The target is a bacterial nucleotidyltransferase domain-containing protein. Its binding site spans polar loops, a stretch of strand and neighbouring helices, mixing acidic side chains with exposed aromatic ones.

Target sequence: MLQERWAVACNDFNRIVSHIISTYRPLRIYQWGSLLHPEHFSEISDIDIALEGLSSPDEYFAILGDVMNMSSFPLDIIDLGKVDAETAAFIKQRGKLIYERESD

The starting binder is a nanobody (VHH): QVQLVESGGGLVQPGGRLRLSCAASGFTFSRSLMQWYRQSPGTERELVAAIFRDGSLTDYGDSVKGRFTISRDNAKTTVYLEMNSLKPEDTATYYCSALRLSRSYWGRGTQVTVSS

Modelled complex:
């Protein structure tokens, strides 16, 4: 039950991240929360994504609009530019960097 | 209005115990990441503990692992920090923090002083 739900959430996570990368090209994307810890993934778990380097608040809301129906799991999408420094550090340190835009 | 109210701080001898509470209101507590931070004068705030919405996933700062335990009661909208084997180095103001939908909320803090 929970292992199957976790696998579906991972697949949805990958599809959502691929869309965000191709359409919005943020600076970095982090995976965080219980999706990283299958044994703690539960019936009340969200898909937790953190984004760094969005160009505007409008872009954040556009991302939400695009992805909110891509999964049956609740989404918690964080704009790292809008949270305090301590929270951003927590997510970056305890999360997994899954995408970083190449400079050039 | 969002409120986070810490309580349970005080003066205690080394080796002692304290239990901190943080009563929360004005936001969806059950879906929020809850954290404890601490700060001594002249230092940066540091993570003490974090607890995810489901309560089973927790994290601790290296200096408190094995001594402190974070827990939450979603029905009472309260997060707790059980502090055991207290050391003078644990002396600090302890802050409750919540994260929900890219918004962070902070309490006013409660003082913990460990001194003989």
């Amino acid at each position: 039950m929970l292992q199957e739900r976790w696998a579906v959430a991972c697949n949805d996570f990958n599809r959502i991240v691929s869309h965000i990368i191709s359409t919005y090209r943020p600076l970095r994307i982090y995976q965080w929360g219980s999706l990283l810890h299958p044994e703690h993934f539960s019936e009340i778990s969200d898909i937790d994504i953190a984004l760094e380097g969005l160009s505007s608040p409008d872009e954040y809301f556009a991302i939400l609009g695009d992805v909110m129906n891509m999964s049956s799991f609740p989404l918690d999408i964080i704009d790292l530019g809008k949270v305090d420094a301590e929270t951003a550090a927590f997510i970056k340190q305890r999360g997994k960097l899954i995408y970083e835009r190449e400079s050039d | 209005q969002v409120q986070l109210v810490e309580s349970g701080g005080g003066l205690v001898q080394p080796g002692g115990r304290l239990r901190l509470s943080c009563a929360a209101s004005g936001f969806t507590f059950s879906r929020s990441l809850m954290q404890w931070y601490r700060q001594s004068p002249g230092t940066e705030r540091e993570l003490v503990a974090a607890i995810f919405r489901d309560g089973s996933l927790t994290d601790y700062g290296d200096s408190v692992k094995g001594r402190f335990t974070i827990s939450r009661d979603n029905a009472k909208t309260t997060v707790y920090l059980e502090m055991n084997s207290l050391k003078p180095e644990d002396t600090a103001t302890y802050y409750c923090s919540a994260l929900r939908l890219s918004r962070s909320y902070w309490g006013r803090g409660t003082q913990v002083t460990v001194s003989s």

All structures and binding outcomes here are inferred by computation, not observed in experiments. Numbering runs sequentially along each chain, with no antibody scheme applied.

## Variant 1

Combining p.Leu57Asn in CDR2 with p.Leu99Ala in CDR3 ranks better than the start, giving the first updated working design. Leu57 lies against the target's Gly33, Ser34, His37 and His40; Asn keeps the His40 contact and hydrogen-bonds to Ser34. Ala99 largely gives up leucine's packing against target Ile78 and Thr87. Either mutation could be responsible.

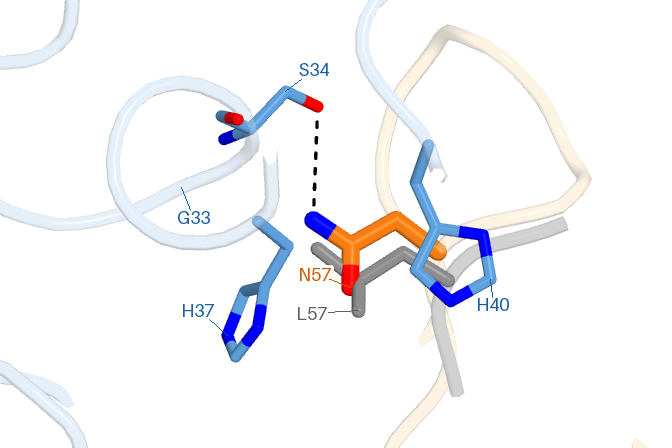
Here p.Leu57Asn has its old side chain in gray and the new one in orange, with target Gly33, Ser34, His37 and His40 in blue. Each close-up shows one of several predicted models, with close polar atoms joined by dashes; a bond that most other predictions lack is treated as absent in the text.

## Variant 2

With p.Asp54Gln and p.Leu101Ser, predicted affinity is far lower. In the working design, CDR2's Asp54 hydrogen-bonds to target Ser34 and Ser45, while CDR3's Leu101 bonds through its backbone to target Tyr60 and Asp76. The variant has no reliable modelled pose, so its own contacts are unknown.

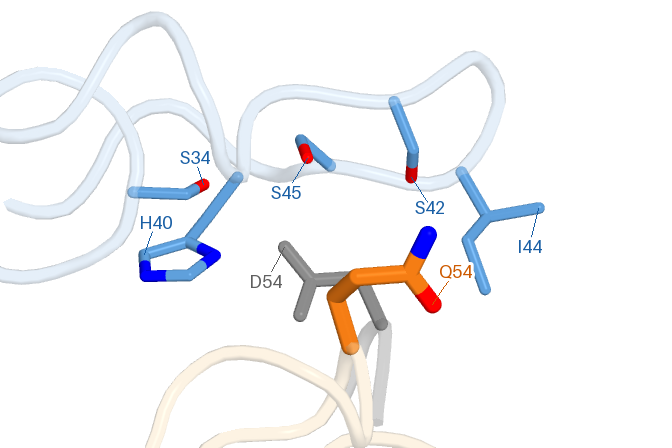
The site of p.Asp54Gln, with target Ser34, His40, Ile44 and Ser45.

## Variant 3

The pair p.Gln35His and p.Asp54Thr ranks far worse. Gln35 in CDR1 only grazes target Thr87 and Phe90. Threonine removes the binder carboxylate that accepts bonds from the target's serines, a plausible cost, but the complex is too uncertain to confirm it.

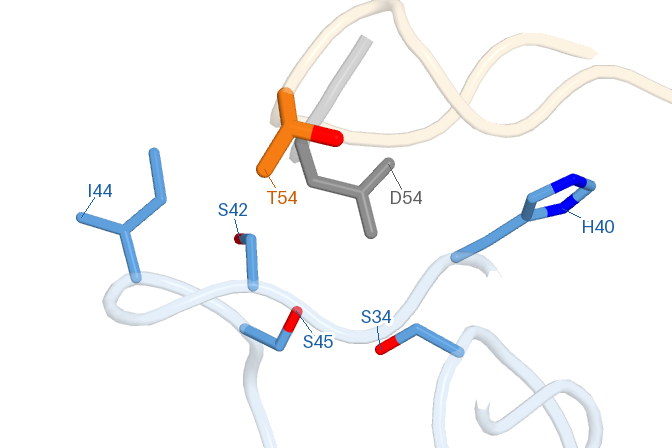
Target Ser34, Ile44 and Ser45 around p.Asp54Thr.

## Variant 4

On its own, p.Asn57Ile ranks better and is carried forward. Isoleucine trades the hydrogen bond to target Ser34 for packing across Ser34, His37 and His40. That broader nonpolar contact may outweigh the lost bonds, which also include binder Asp54 to target Ser34 and binder Ser56 to target His40.

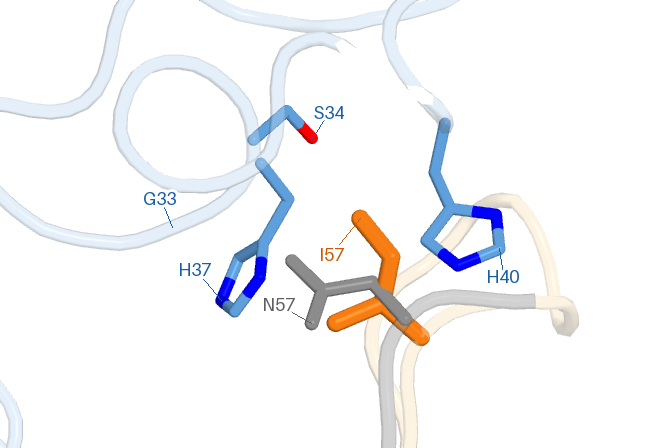
A view of p.Asn57Ile against target Gly33, Ser34, His37 and His40.

## Variant 5

Predicted affinity is much lower after p.Asp59Tyr and p.Leu101Phe. Tyrosine cannot reproduce the salt bridge from CDR2's Asp59 to target Arg94, and phenylalanine adds bulk where Leu101 rests on target Asp76. Either might explain why no dependable pose emerges.

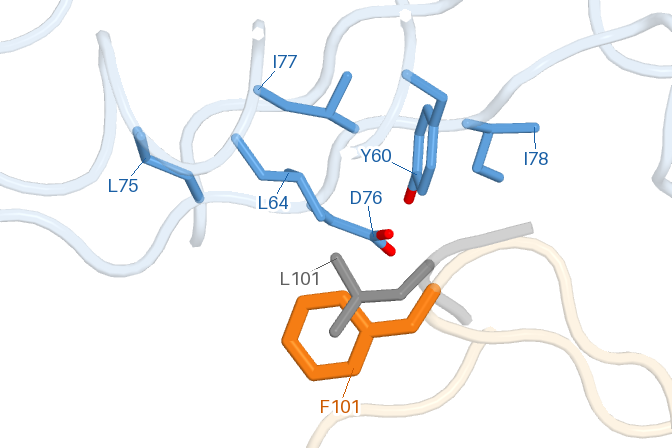
The mutation p.Leu101Phe beside target Tyr60, Leu64 and Leu75 through Ile78.

## Variant 6

The single CDR2 mutation p.Phe52Leu ranks worse. Phe52 touches target Gly33 and Phe90, whereas leucine reaches only Gly33. The lost contact between aromatic rings is the likely cost, suggesting that hydrophobicity alone is insufficient here.

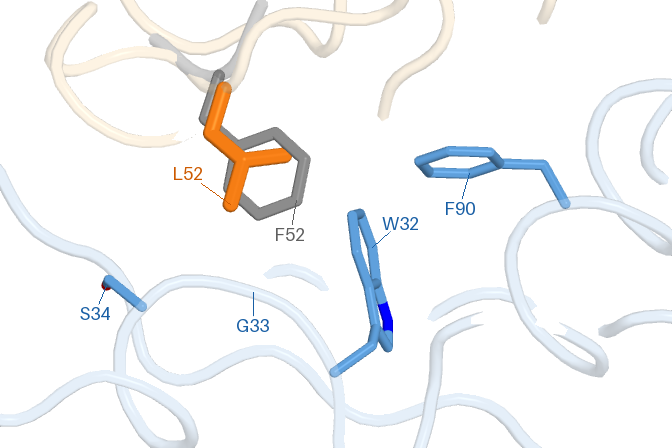
Target Trp32, Gly33, Ser34 and Phe90 around p.Phe52Leu.

## Variant 7

Together, p.Gln35Tyr and p.Asp54Tyr rank far worse. In the current working design, Gln35 hydrogen-bonds to target Thr87 and Asp54 sits against target Ile44. Large rings may crowd these spots, though there is no trustworthy pose to check.

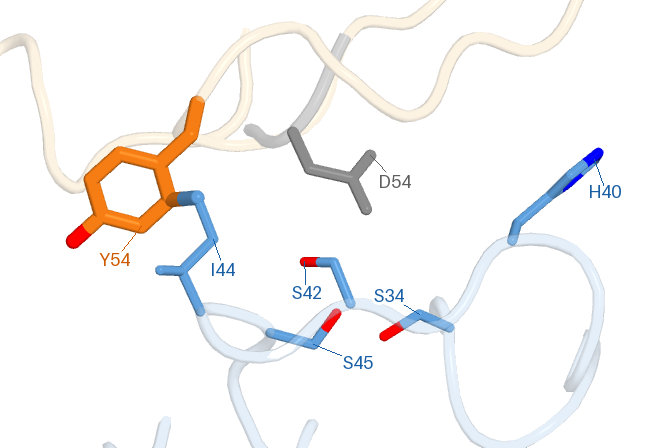
A close-up of p.Asp54Tyr near target Ser34, Ile44 and Ser45.

## Variant 8

In CDR3, p.Arg100Asn with p.Ser104Ile gives far lower predicted affinity. Arg100 forms salt bridges with target Asp46 and Asp76, and Ser104 hydrogen-bonds to the backbone and side chain of target Asp84. The mutations remove a charge and a hydroxyl that seem suited to these acids, and the binder can no longer be placed confidently.

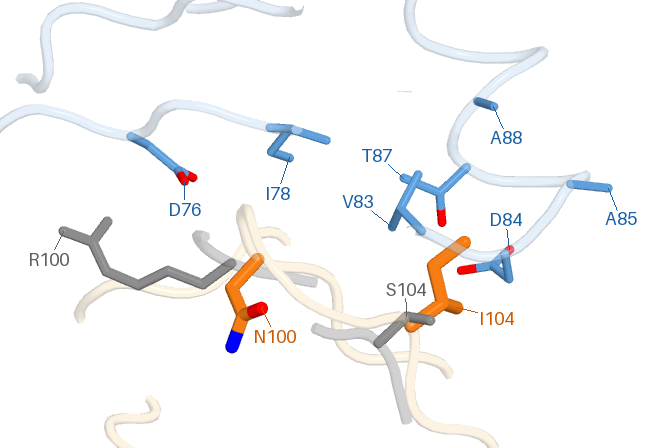
The variant with p.Ser104Ile and p.Arg100Asn, laid onto the earlier design's pose near target Asp76, Asp84 and Thr87.

## Variant 9

Introducing p.Asp54Glu and p.Ser104Tyr makes the design rank far worse. Glutamate keeps the charge but lengthens the side chain beside target Ile44, while tyrosine replaces the compact serine bonded to target Asp84. Size could matter at either position, but the binding geometry is unresolved.

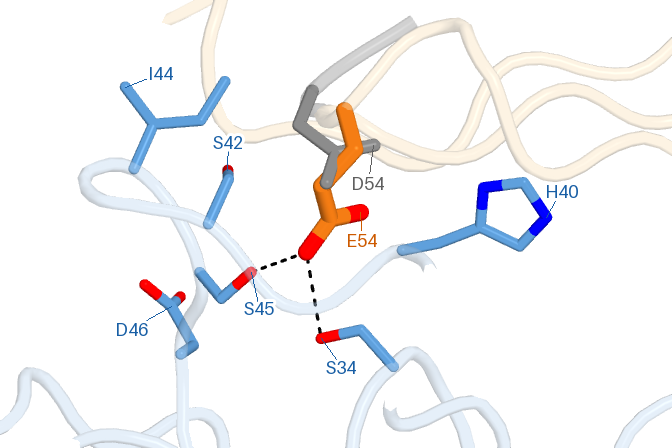
The site of p.Asp54Glu, with target Ser34, Ile44, Ser45 and Asp46.

## Variant 10

For p.Arg31Thr plus p.Ile57Leu, predicted affinity is far lower. CDR1's Arg31 pairs with target Asp46, bonds to the Ile44 backbone and leans on Pro74; threonine makes no lasting contact. Leu57 retains isoleucine's partners and adds target Gly33, so losing arginine is the likelier cause, although it is not tested alone.

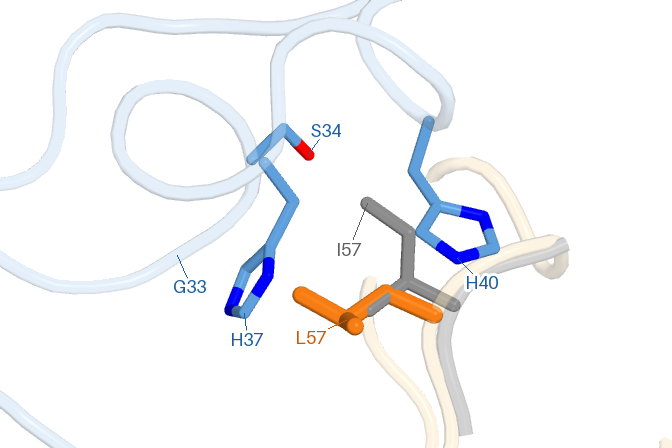
Target Gly33, Ser34, His37 and His40 beside p.Ile57Leu.

## Variant 11

With p.Ser56Tyr in CDR2, the ranking is essentially unchanged, and the working design keeps serine. Ser56 only brushes target His40, while tyrosine lies against it. The added contact brings no evident predicted benefit.

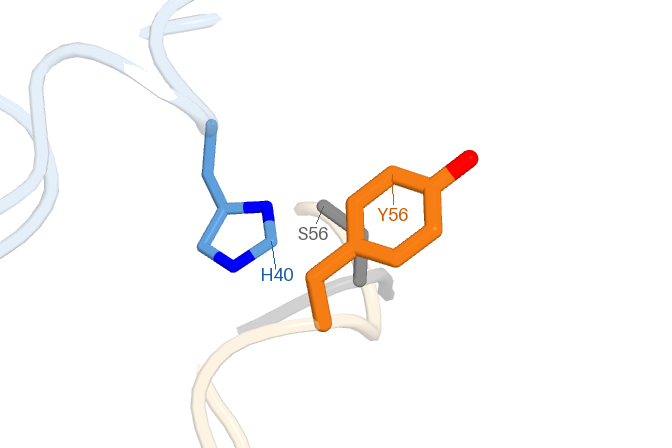
The mutation p.Ser56Tyr next to target His40.

## Variant 12

The combination of p.Leu33Asn in CDR1 and p.Ser102Asp in CDR3 ranks far worse. Leu33 covers target Phe90, and Ser102 hydrogen-bonds to target Tyr60 and the Asp79 backbone. A polar amide may suit the ring poorly, and a carboxylate may be repelled near Asp79, but no credible pose is available to distinguish these explanations.

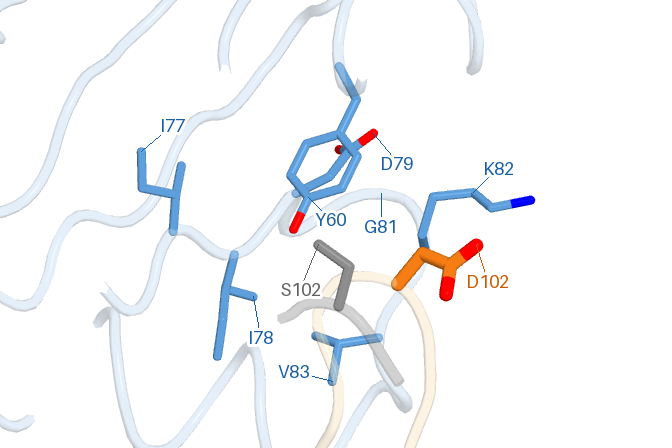
The p.Ser102Asp variant overlaid on the earlier design's pose, near target Tyr60, Ile78 and Asp79.

## Variant 13

Predicted affinity is higher with p.Arg53Ala and p.Ile57Asn, and both CDR2 mutations enter the working design. Ala53 surrenders arginine's salt bridge to target Asp46 and its contacts with Ile44 and Ser45. Asn57 regains the bond to target Ser34 while still touching His37 and His40. Elsewhere, binder Asp54 gains bonds to target Ser34 and Ser45, and binder Leu33 reaches target Trp32.

Since isoleucine outranks asparagine when Arg53 is present, context may matter: trimming the arginine perhaps lets the loop settle into a better hydrogen-bonding arrangement.

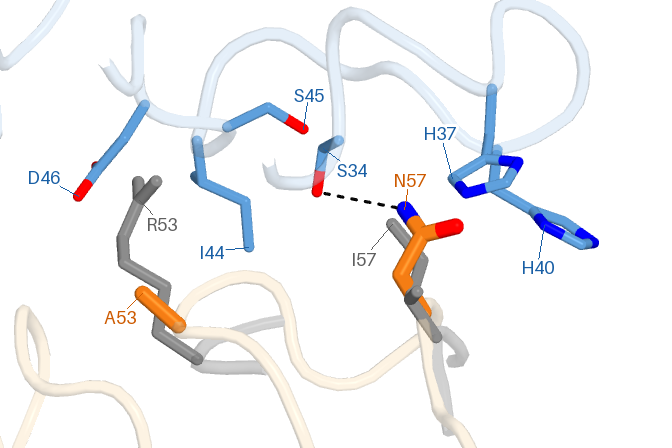
Both p.Ile57Asn and p.Arg53Ala, with target Ser34, His37, His40 and Ile44 through Asp46.

## Variant 14

Pairing p.Ser56Tyr with p.Thr58Val ranks worse. Ser56 now hydrogen-bonds to the backbone of target His40, and tyrosine exchanges that bond for packing. Binder position 58 has no stable target contact either way, so the cost could come from the lost bond or from an effect within CDR2.

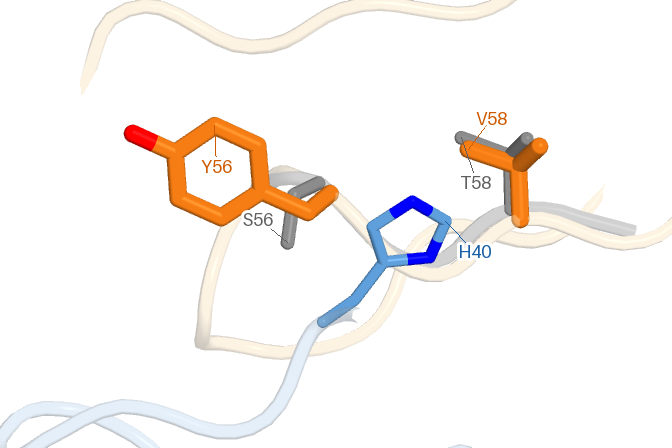
The mutations p.Ser56Tyr and p.Thr58Val, shown with target His40.

## Variant 15

After p.Asp59Arg and p.Ser104Asn, predicted affinity is much lower. Arginine puts a positive charge where Asp59 pairs with target Arg94, and asparagine may not match serine's bonding geometry at target Asp84. Both readings are tentative, as the model finds no convincing arrangement.

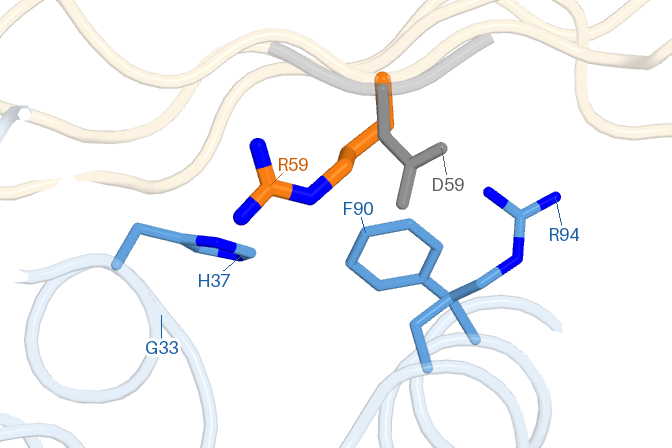
The p.Asp59Arg variant placed on the earlier design's pose, near target His37, Phe90 and Arg94.

## Variant 16

A design carrying p.Asp54Gln and p.Ala99Tyr ranks far worse. Gln54 touches target His40 instead of bonding to Ser34 and Ser45. Tyr99 reaches much further than alanine, contacting target Trp32, Ile78 and Thr87 and bonding to Asp76, but binder Gln35 loses its bond to Thr87. The new contacts apparently fail to repay those lost.

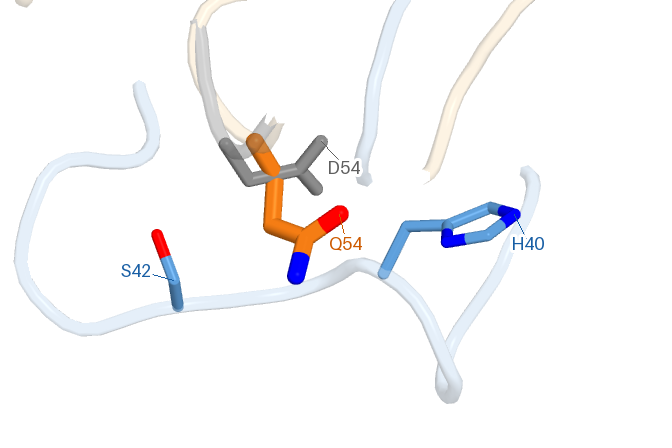
A view of p.Asp54Gln near target His40 and Ser42, with the old binder laid onto the new pose.

## What the predictions favor

The best design is variant 13, which ranks far better than the start and has a confidently predicted interface. It carries p.Arg53Ala, p.Leu57Asn and p.Leu99Ala.

Final sequence: QVQLVESGGGLVQPGGRLRLSCAASGFTFSRSLMQWYRQSPGTERELVAAIFADGSNTDYGDSVKGRFTISRDNAKTTVYLEMNSLKPEDTATYYCSAARLSRSYWGRGTQVTVSS

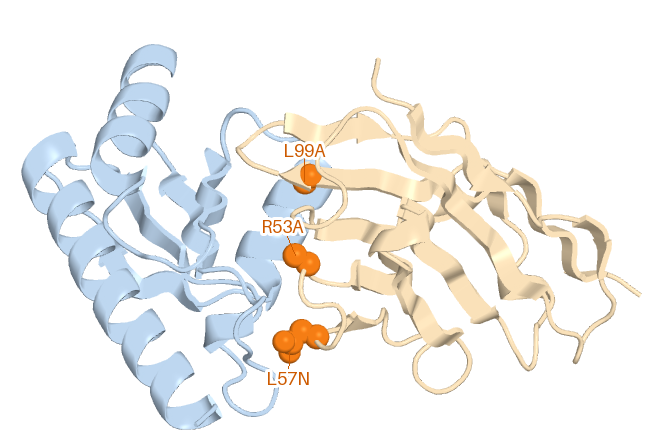
The whole final complex, with the target pale blue, the binder pale orange and side chains that differ from the start as orange spheres.

The predictions favor hydrophobic cover for target Trp32 and Phe90, supplied by binder Leu33 and an aromatic Phe52. They also favor complementary charges: binder Arg31 and Arg100 facing target Asp46, and binder Asp59 facing target Arg94. Compact polar residues complete the interface, with binder Asp54 at target Ser34 and Ser45, Ser102 at target Tyr60, and Ser104 at target Asp84. Binder position 57 takes isoleucine or asparagine depending on context, and alanine suffices at 53 and 99.

The predictions disfavor losing the Phe52 ring, removing those charge pairs, replacing Asp54 or enlarging Ser104. Only the Phe52 warning rests on an isolated mutation; the others come from paired changes and are less certain.